The target is the glycerol operon regulatory protein from Streptomyces.

Target sequence: MRLLEAVASHEEGAPAKQLAREAGLALPTAYHLLRTLAHEGYLRKEKGLFVLGAAAERLGGSATQQNRRGMITDALQHWRDAIGVPVYFSVYREGEIEVVAVADTPGNPAVAEWADFRETGHAHAIGQCLLAQLDDESRRDHLDRYPAYSITPYTVRDDRSLLRRLNELGRMQPVVERQEYALGTVCAAFPITVGSTAATMAVSLPSHQAGRLLPAARQLQNEVGKLVRTLAFSISI

Starting minibinder sequence: MEEYIRELERIKREAKDKQLRLRLQDIINRIRNVPEEHLAHVVAAAIHVLDRMAAREDDPEDRRVIRRFARVLERLLAELESR

Predicted complex (target, then binder):
């Protein structure tokens, strides 16, 4: 670990002699460890300099992602309690819809995932909002893997109808979805900016409470806007 | 209708995986609560969902549970469409 920390402190990389000195290792020992770490993908050697490899980046990214998900979960729970409805955070990552976190209560439960949300993006507000943020090629790629089909009488019937709706909607517009995924349910989703990743926040309600849907979504959008501005000031990526 | 629901619940209990049992229960609940005029539509969609689930299920015993569940719905759909 001390050796990896030394490598990490040199963005342009460092030679073995320097890394050995900084880690407090004899040069033969340092060189053996550097070769082993490079073989395992934690480092790579470029023109005599050692830099972090993909395996080290995956390890650091995983730990950071766990902390970030914990913070997101806490925020969703706070907003759920303040607004009184289920709250969802989702992203489009590696060609897939991923529902990252959901905050609900037994009295106000999230929509049951009776059909895989990943495969039914054409039918729910989250999926429509995420797909609207993609370019045409990415939308067609998604639908080649997950064709649109009618789940309820209100679901779009096919890919062409969905693509027309997404084009008319625009990339950064909120989505209201009424009973397209599940009869008796209404949902609203709005896009959020998370680096280059398409992302969305959403709320859901029973259809008999549909009058609360847009007010709840607007309240959530306002709260998320405050947090995003705070994070932009606090975090330099 | 109640006979189909009882059979579906029995098949669900045979699933070893807890997440699979929860998903099957969600499907049962959806079918139970859908208005009559939409029942055939929703049952057809559920069969499609189950076919996708079976294609992804690695455990052969749970895969068989999913396929048996789908076959009960296929019988229900055939009955609904014959009316």
């Amino acid at each position: 670990m001390r050796l990896l920390e030394a490598v990490a402190s040199h963005e342009e990389g460092a030679p073995a002699k320097q890394l050995a000195r900084e880690a407090g290792l004899a040069l033969p020992t340092a060189y053996h460890l550097l070769r082993t770490l490079a073989h395992e993908g934690y480092l790579r050697k470029e023109k005599g300099l050692f830099v972090l490899g993909a395996a080290a980046e995956r390890l650091g990214g995983s730990a950071t992602q766990q902390n970030r998900r914990g913070m997101i979960t806490d925020a969703l729970q706070h907003w759920r309690d303040a607004i009184g409805v289920p709250v969802y955070f989702s992203v489009y990552r590696e060609g897939e819809i991923e529902v990252v976190a959901v905050a609900d209560t037994p009295g106000n439960p999230a929509v049951a995932e009776w059909a895989d949300f990943r495969e039914t993006g054409h039918a729910h507000a989250i999926g429509q909002c995420l797909l609207a943020q993609l370019d045409d090629e990415s939308r067609r790629d998604h639908l080649d893997r997950y064709p649109a089909y009618s789940i309820t009488p209100y679901t779009v019937r096919d890919d062409r109808s969905l693509l027309r709706r997404l084009n008319e909607l625009g990339r950064m517009q909120p989505v209201v979805e009424r009973q397209e995924y599940a009869l008796g349910t209404v949902c609203a989703a709005f896009p959020i900016t998370v680096g280059s990743t398409a992302a969305t926040m959403a709320v859901s309600l029973p259809s008999h409470q549909a009058g609360r849907l847009l007010p709840a979504a607007r309240q959530l959008q306002n709260e998320v806007g405050k947090l995003v501005r705070t994070l932009a000031f606090s975090i330099s990526i | 209708m109640e006979e189909y629901i009882r059979e579906l619940e029995r098949i669900k209990r045979e699933a070893k995986d807890k997440q699979l049992r929860l998903r099957l229960q969600d499907i049962i609940n959806r079918i139970r609560n859908v208005p009559e005029e939409h029942l055939a539509h929703v049952v057809a969609a559920a069969i499609h969902v189950l076919d996708r689930m079976a294609a992804r299920e690695d455990d052969p015993e749970d895969r068989r549970v999913i396929r048996r569940f789908a076959r009960v719905l296929e019988r229900l759909l055939a009955e609904l469409e014959s009316r």

All structures and binding outcomes here are computational predictions, not measurements.

## Candidate 1

The starting design, our first parent, receives D26K, R30A and A46R. Binder residues D26 and R30 in helix 2 rest against target W114, which A46 in helix 3 only grazes. The combination is computed to be strongly unfavorable, and the parent stays. No reliable complex is predicted, so there are no new contacts to inspect. The swaps may disturb the fit around W114, but their effects cannot be separated.

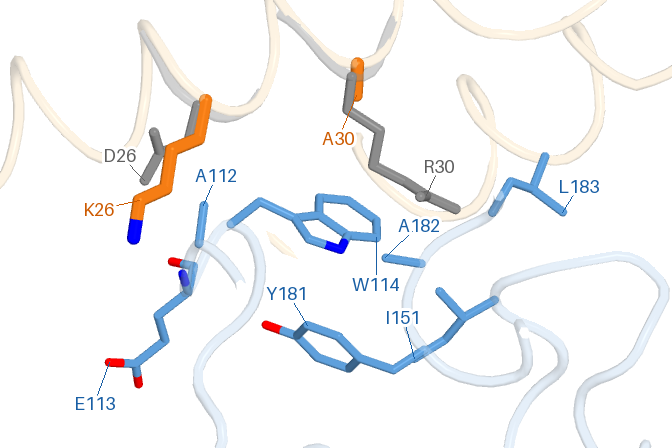
D26K and R30A are overlaid on the parent's pose near target W114 and L183, with old side chains gray, new ones orange and target residues blue. Throughout, dashed lines are the polar contacts of just the one model drawn; the text follows the consensus of the predictions, so the two can differ.

## Candidate 2

R56Y replaces a helix 3 arginine that forms salt bridges with target D116 and E119, close to the like-charged R118. This swap is computed to be unfavorable and is dropped. The tyrosine only brushes E119, and the loss of both salt bridges probably outweighs any relief from repulsion.

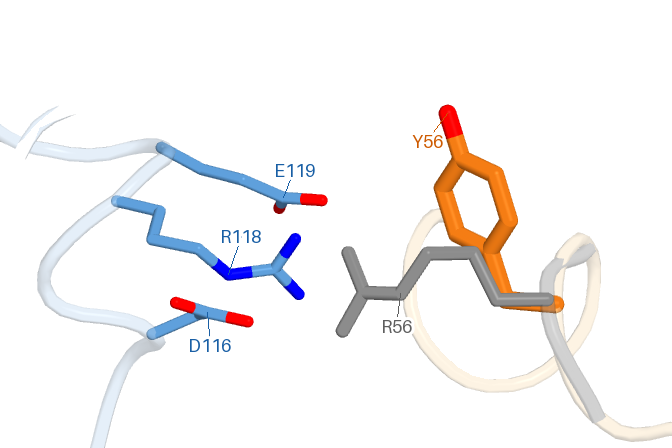
R56Y is shown with target D116, R118 and E119.

## Candidate 3

Here the swaps are R23D, V34T and A45G. Binder R23 hydrogen-bonds to the target's E113 backbone and lies against E113 and W114; V34, in a loop, meets target L183, and A45 meets target I151. The computed result is highly unfavorable, so the parent is retained. The binder cannot be placed with confidence. Aspartate might repel E113 and glycine might loosen helix 3, though neither idea is tested alone.

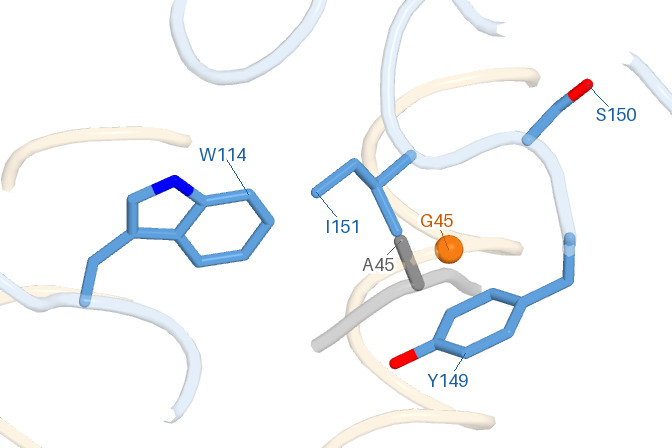
A45G appears among target W114, Y149, S150 and I151.

## Candidate 4

R23K, H38K and R56V come together. In the parent, R23 engages target E113 and W114, H38 sits against target P153 and L183, and R56 pairs with target D116 and E119. The set is computed to be very unfavorable and is discarded. No dependable binding arrangement emerges. Keeping a positive charge at binder position 23 is evidently not enough when the other two positions also change.

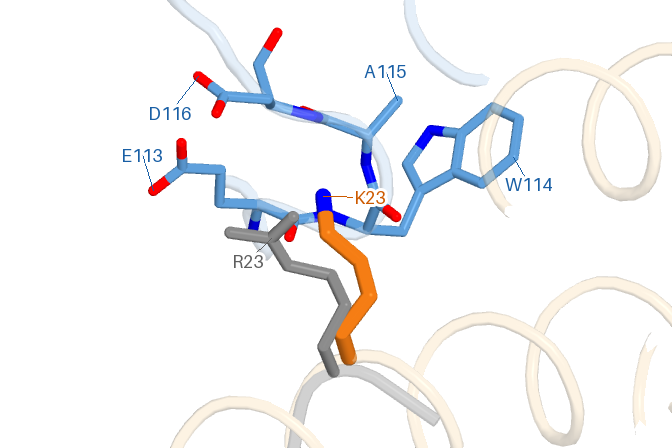
R23K is superimposed on the parent's pose beside target E113, W114, A115 and D116.

## Candidate 5

V49I adds one carbon to a helix 3 side chain that touches target A115. The swap is computed to be favorable, and this candidate becomes the parent. Isoleucine keeps the A115 contact and also reaches target W114 and Y149, while binder V42 settles against W114. The larger branched side chain probably fills spare room near the two aromatic rings.

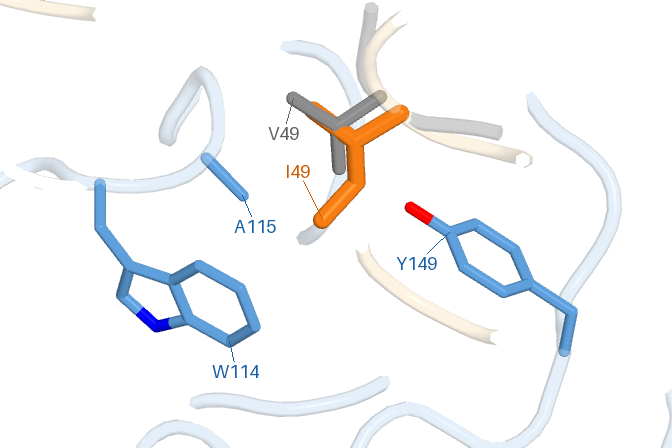
V49I is shown with target W114, A115 and Y149.

## Candidate 6

The new parent receives R30W, H38V and I49M. Its R30 contacts target W114 and A182 and hydrogen-bonds to the L183 backbone. Binder H38 touches target P153 and L183, and I49 has the contacts just described. Together the swaps are computed to be strongly unfavorable, and none is kept. With no trustworthy complex to examine, the cause is unclear, although hydrophobic side chains alone do not appear to ensure a fit.

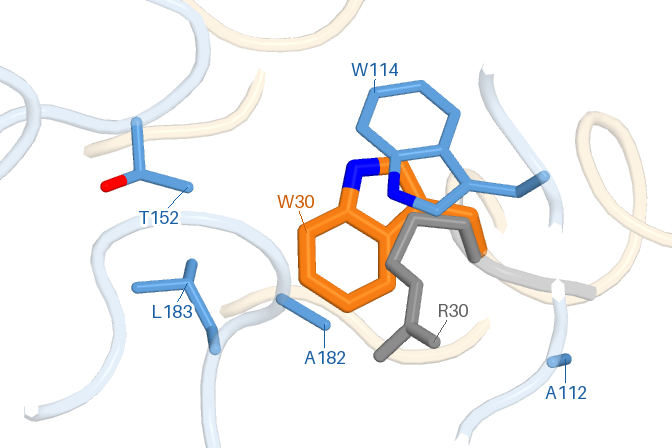
R30W appears near target W114, A182 and L183.

## Candidate 7

R30M alone replaces the same arginine beside target W114, A182 and L183. The change is computed to be favorable and is carried forward. Methionine retains the W114 and A182 contacts, although the hydrogen bond to L183 disappears and binder V42 eases away from W114. A slender, flexible side chain may preserve the useful packing without the cost of partly burying a charge.

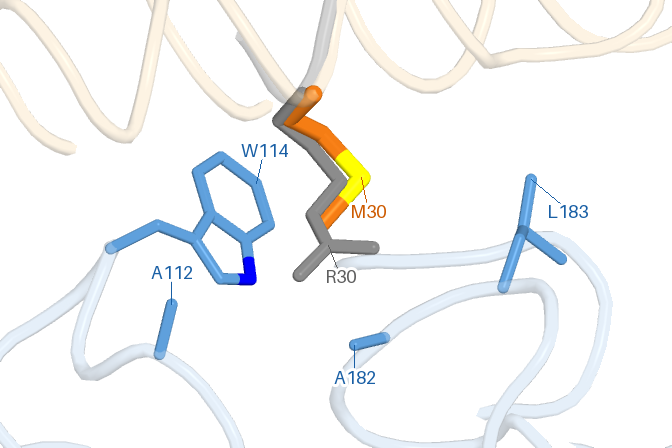
R30M is drawn with target A112, W114, A182 and L183.

## Candidate 8

Next come R23A, M30E and A45M. Binder R23 now lies along target residues E113 through D116, making both a salt bridge and a backbone hydrogen bond with E113. Binder M30 touches target W114 and A182, and A45 touches target I151. The outcome is computed to be highly unfavorable, leaving the parent in place. No convincing docking is predicted. Lost arginine contacts, a charge against W114 and crowding at I151 are all possible causes.

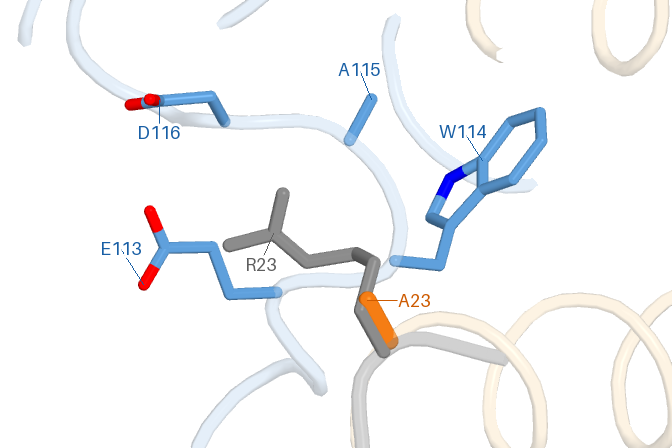
R23A is laid onto the parent's pose near target E113, W114 and D116.

## Candidate 9

R23F, M30V and H38I alter the binder residues that meet target E113 through D116, W114 and A182, and P153 and L183, respectively. This trio is computed to be very unfavorable and is set aside. The binder's placement is again uncertain. Phenylalanine cannot reproduce arginine's polar bonds to E113, which may contribute, but the other swaps could matter as much.

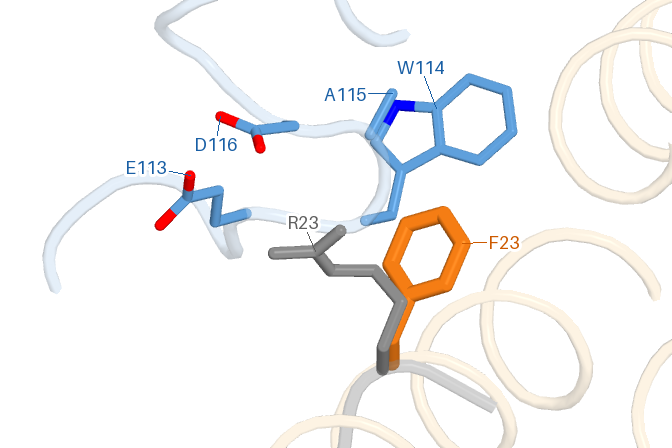
R23F is overlaid on the parent's pose alongside target E113 through D116.

## Candidate 10

D26Y, M30F and V34I enlarge three binder side chains. The first touches target W114, the second W114 and A182, and the third L183. Their joint effect is computed to be unfavorable, so the parent stands. Binder Y26 spreads across target A112, E113 and W114, F30 keeps methionine's partners, and I34 scarcely reaches L183. Added bulk may disturb how the binder seats, but no single swap can be blamed.

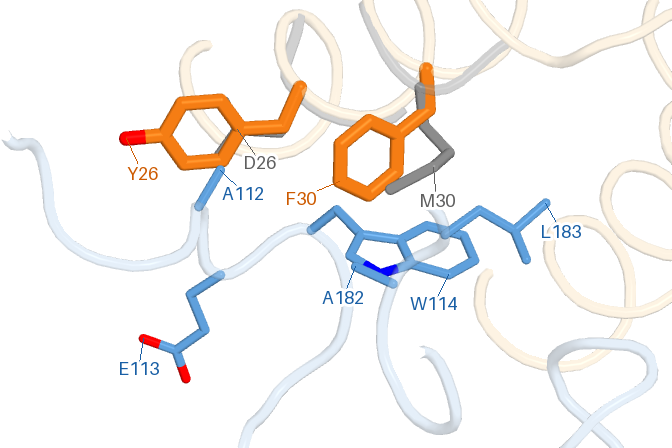
D26Y and M30F are shown near target A112, E113, W114 and A182.

## Candidate 11

This candidate combines E9Q, D26N and V42I. Binder E9 in helix 1 has no persistent target contact, D26 rests on target W114, and V42 skims target W114, I151 and L183. The combination is computed to be favorable, and all three swaps enter the parent.

Binder N26 touches E113 and W114 and hydrogen-bonds to the E113 backbone. Binder I42 fits against target W114, T152 and L183, while Q9 remains uninvolved. Elsewhere, binder R56 gains packing with target E119, and I49 loses target Y149. Removing a negative charge near E113 and filling space near W114 are both plausible benefits, but neither is isolated.

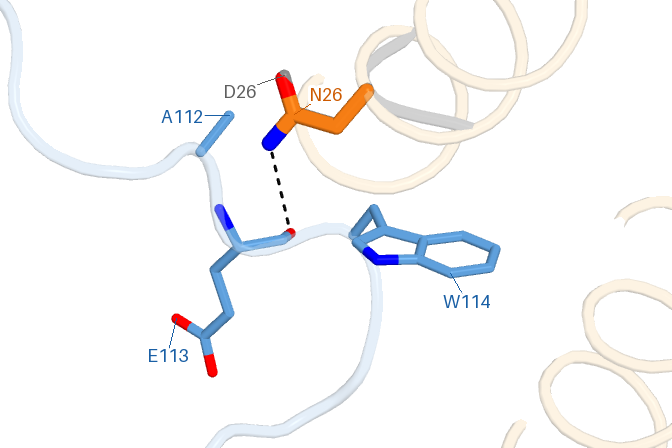
D26N appears beside target A112, E113 and W114.

## Candidate 12

R56Y returns in a different background. Binder R56 still pairs with target E119 near R118, but no longer bridges to D116. This time the swap is computed to be roughly neutral, and the parent keeps arginine. Tyrosine again makes only glancing contact with E119. With less electrostatic attraction to lose than in candidate 2, the same swap may simply cost less.

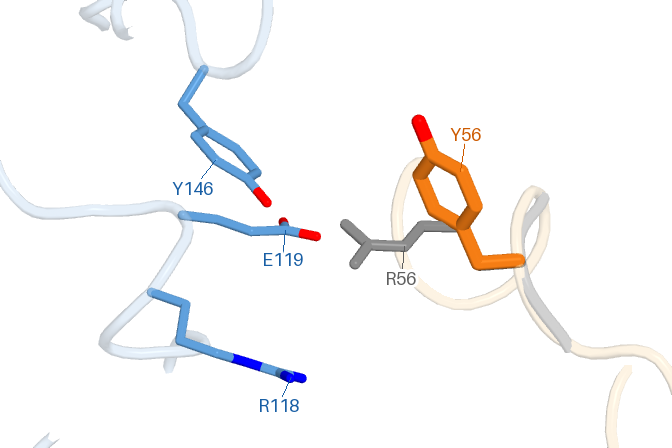
R56Y is drawn with target R118, E119 and Y146.

## Candidate 13

K12R changes a helix 1 lysine that has no stable contact with the target. The computed outcome is essentially unchanged, and the swap is not adopted. Arginine also stays off the interface, which probably explains the result. Binder R56 is no longer close to target R118, with no evident benefit.

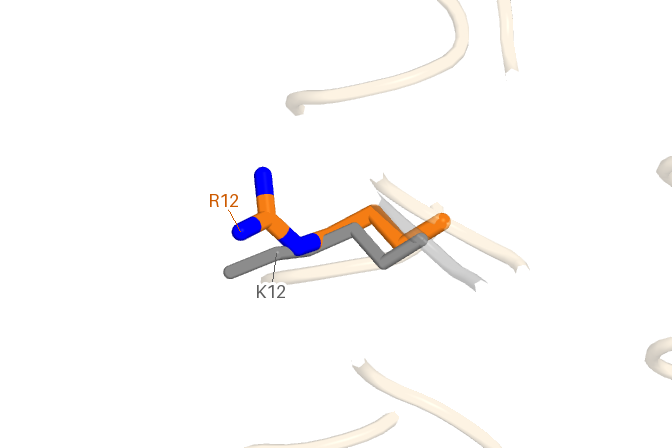
K12R is shown with no target residue near enough to draw.

## Candidate 14

N26Y replaces the asparagine that touches target E113 and W114 and bonds to the E113 backbone. It is computed to be about neutral, so N26 stays. Tyrosine gives up the hydrogen bond but extends to target A112; binder R23 also gains target A115, and R56 parts from target R118. Broader packing may offset the lost bond. This tolerance suggests that Y26 alone does not explain candidate 10, although the parents differ.

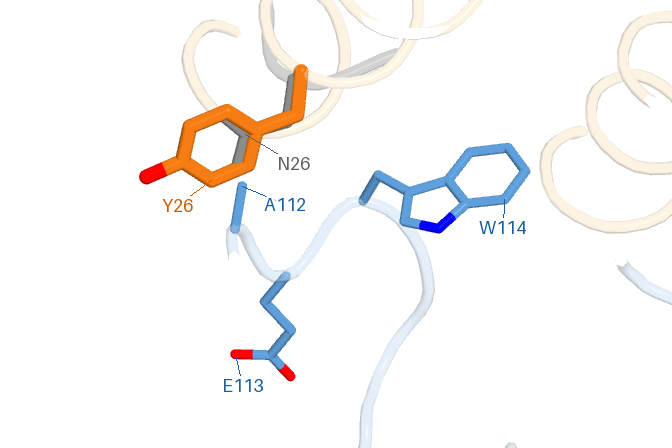
N26Y is shown beside target A112, E113 and W114.

## Candidate 15

R64A shortens a helix 4 side chain that makes no lasting target contact. The swap is computed to make little difference, and the parent is retained. Alanine does not engage the target either, consistent with a position that contributes little to recognition.

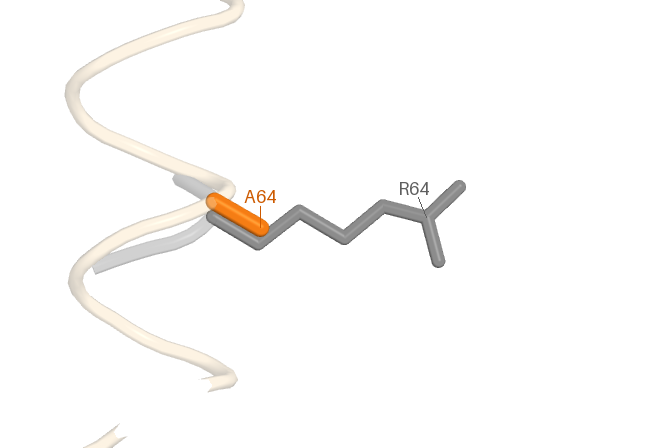
R64A is shown without target residues, as none lies close enough.

## The resulting design

The best design is candidate 11, which carries E9Q, D26N, R30M, V42I and V49I and is computed to be far more favorable than the start, with a confidently predicted interface.

Final sequence: MEEYIRELQRIKREAKDKQLRLRLQNIINMIRNVPEEHLAHIVAAAIHILDRMAAREDDPEDRRVIRRFARVLERLLAELESR

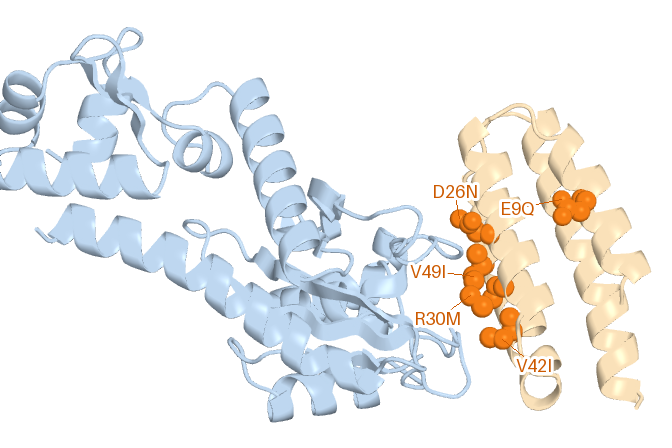
The whole final complex shows the target in pale blue, the binder in pale orange and the side chains that differ from the start as orange spheres.

The predictions favor a binder whose helices 2 and 3 surround target W114 with medium-sized nonpolar side chains: I27, M30, I42 and I49. Single swaps support M30 and I49 directly. Beside this patch, binder V34 and H38 cover target L183, A45 meets target I151, H48 meets target Y149, and H41 hydrogen-bonds to target S150 and the T152 backbone, although none of these is tested alone.

Polar side chains serve the target's acidic residues. Binder R23 and N26 engage E113, with tyrosine an equal alternative at 26, while R52 and R56 pair with E119, the value of R56 depending on the background. The predictions discourage combined swaps that remove binder R23 or H38, or that put an aromatic, acidic or small residue at 30, though individual responsibility is unresolved. They favor modest refinements of the packing around W114 that leave the neighboring polar contacts largely intact.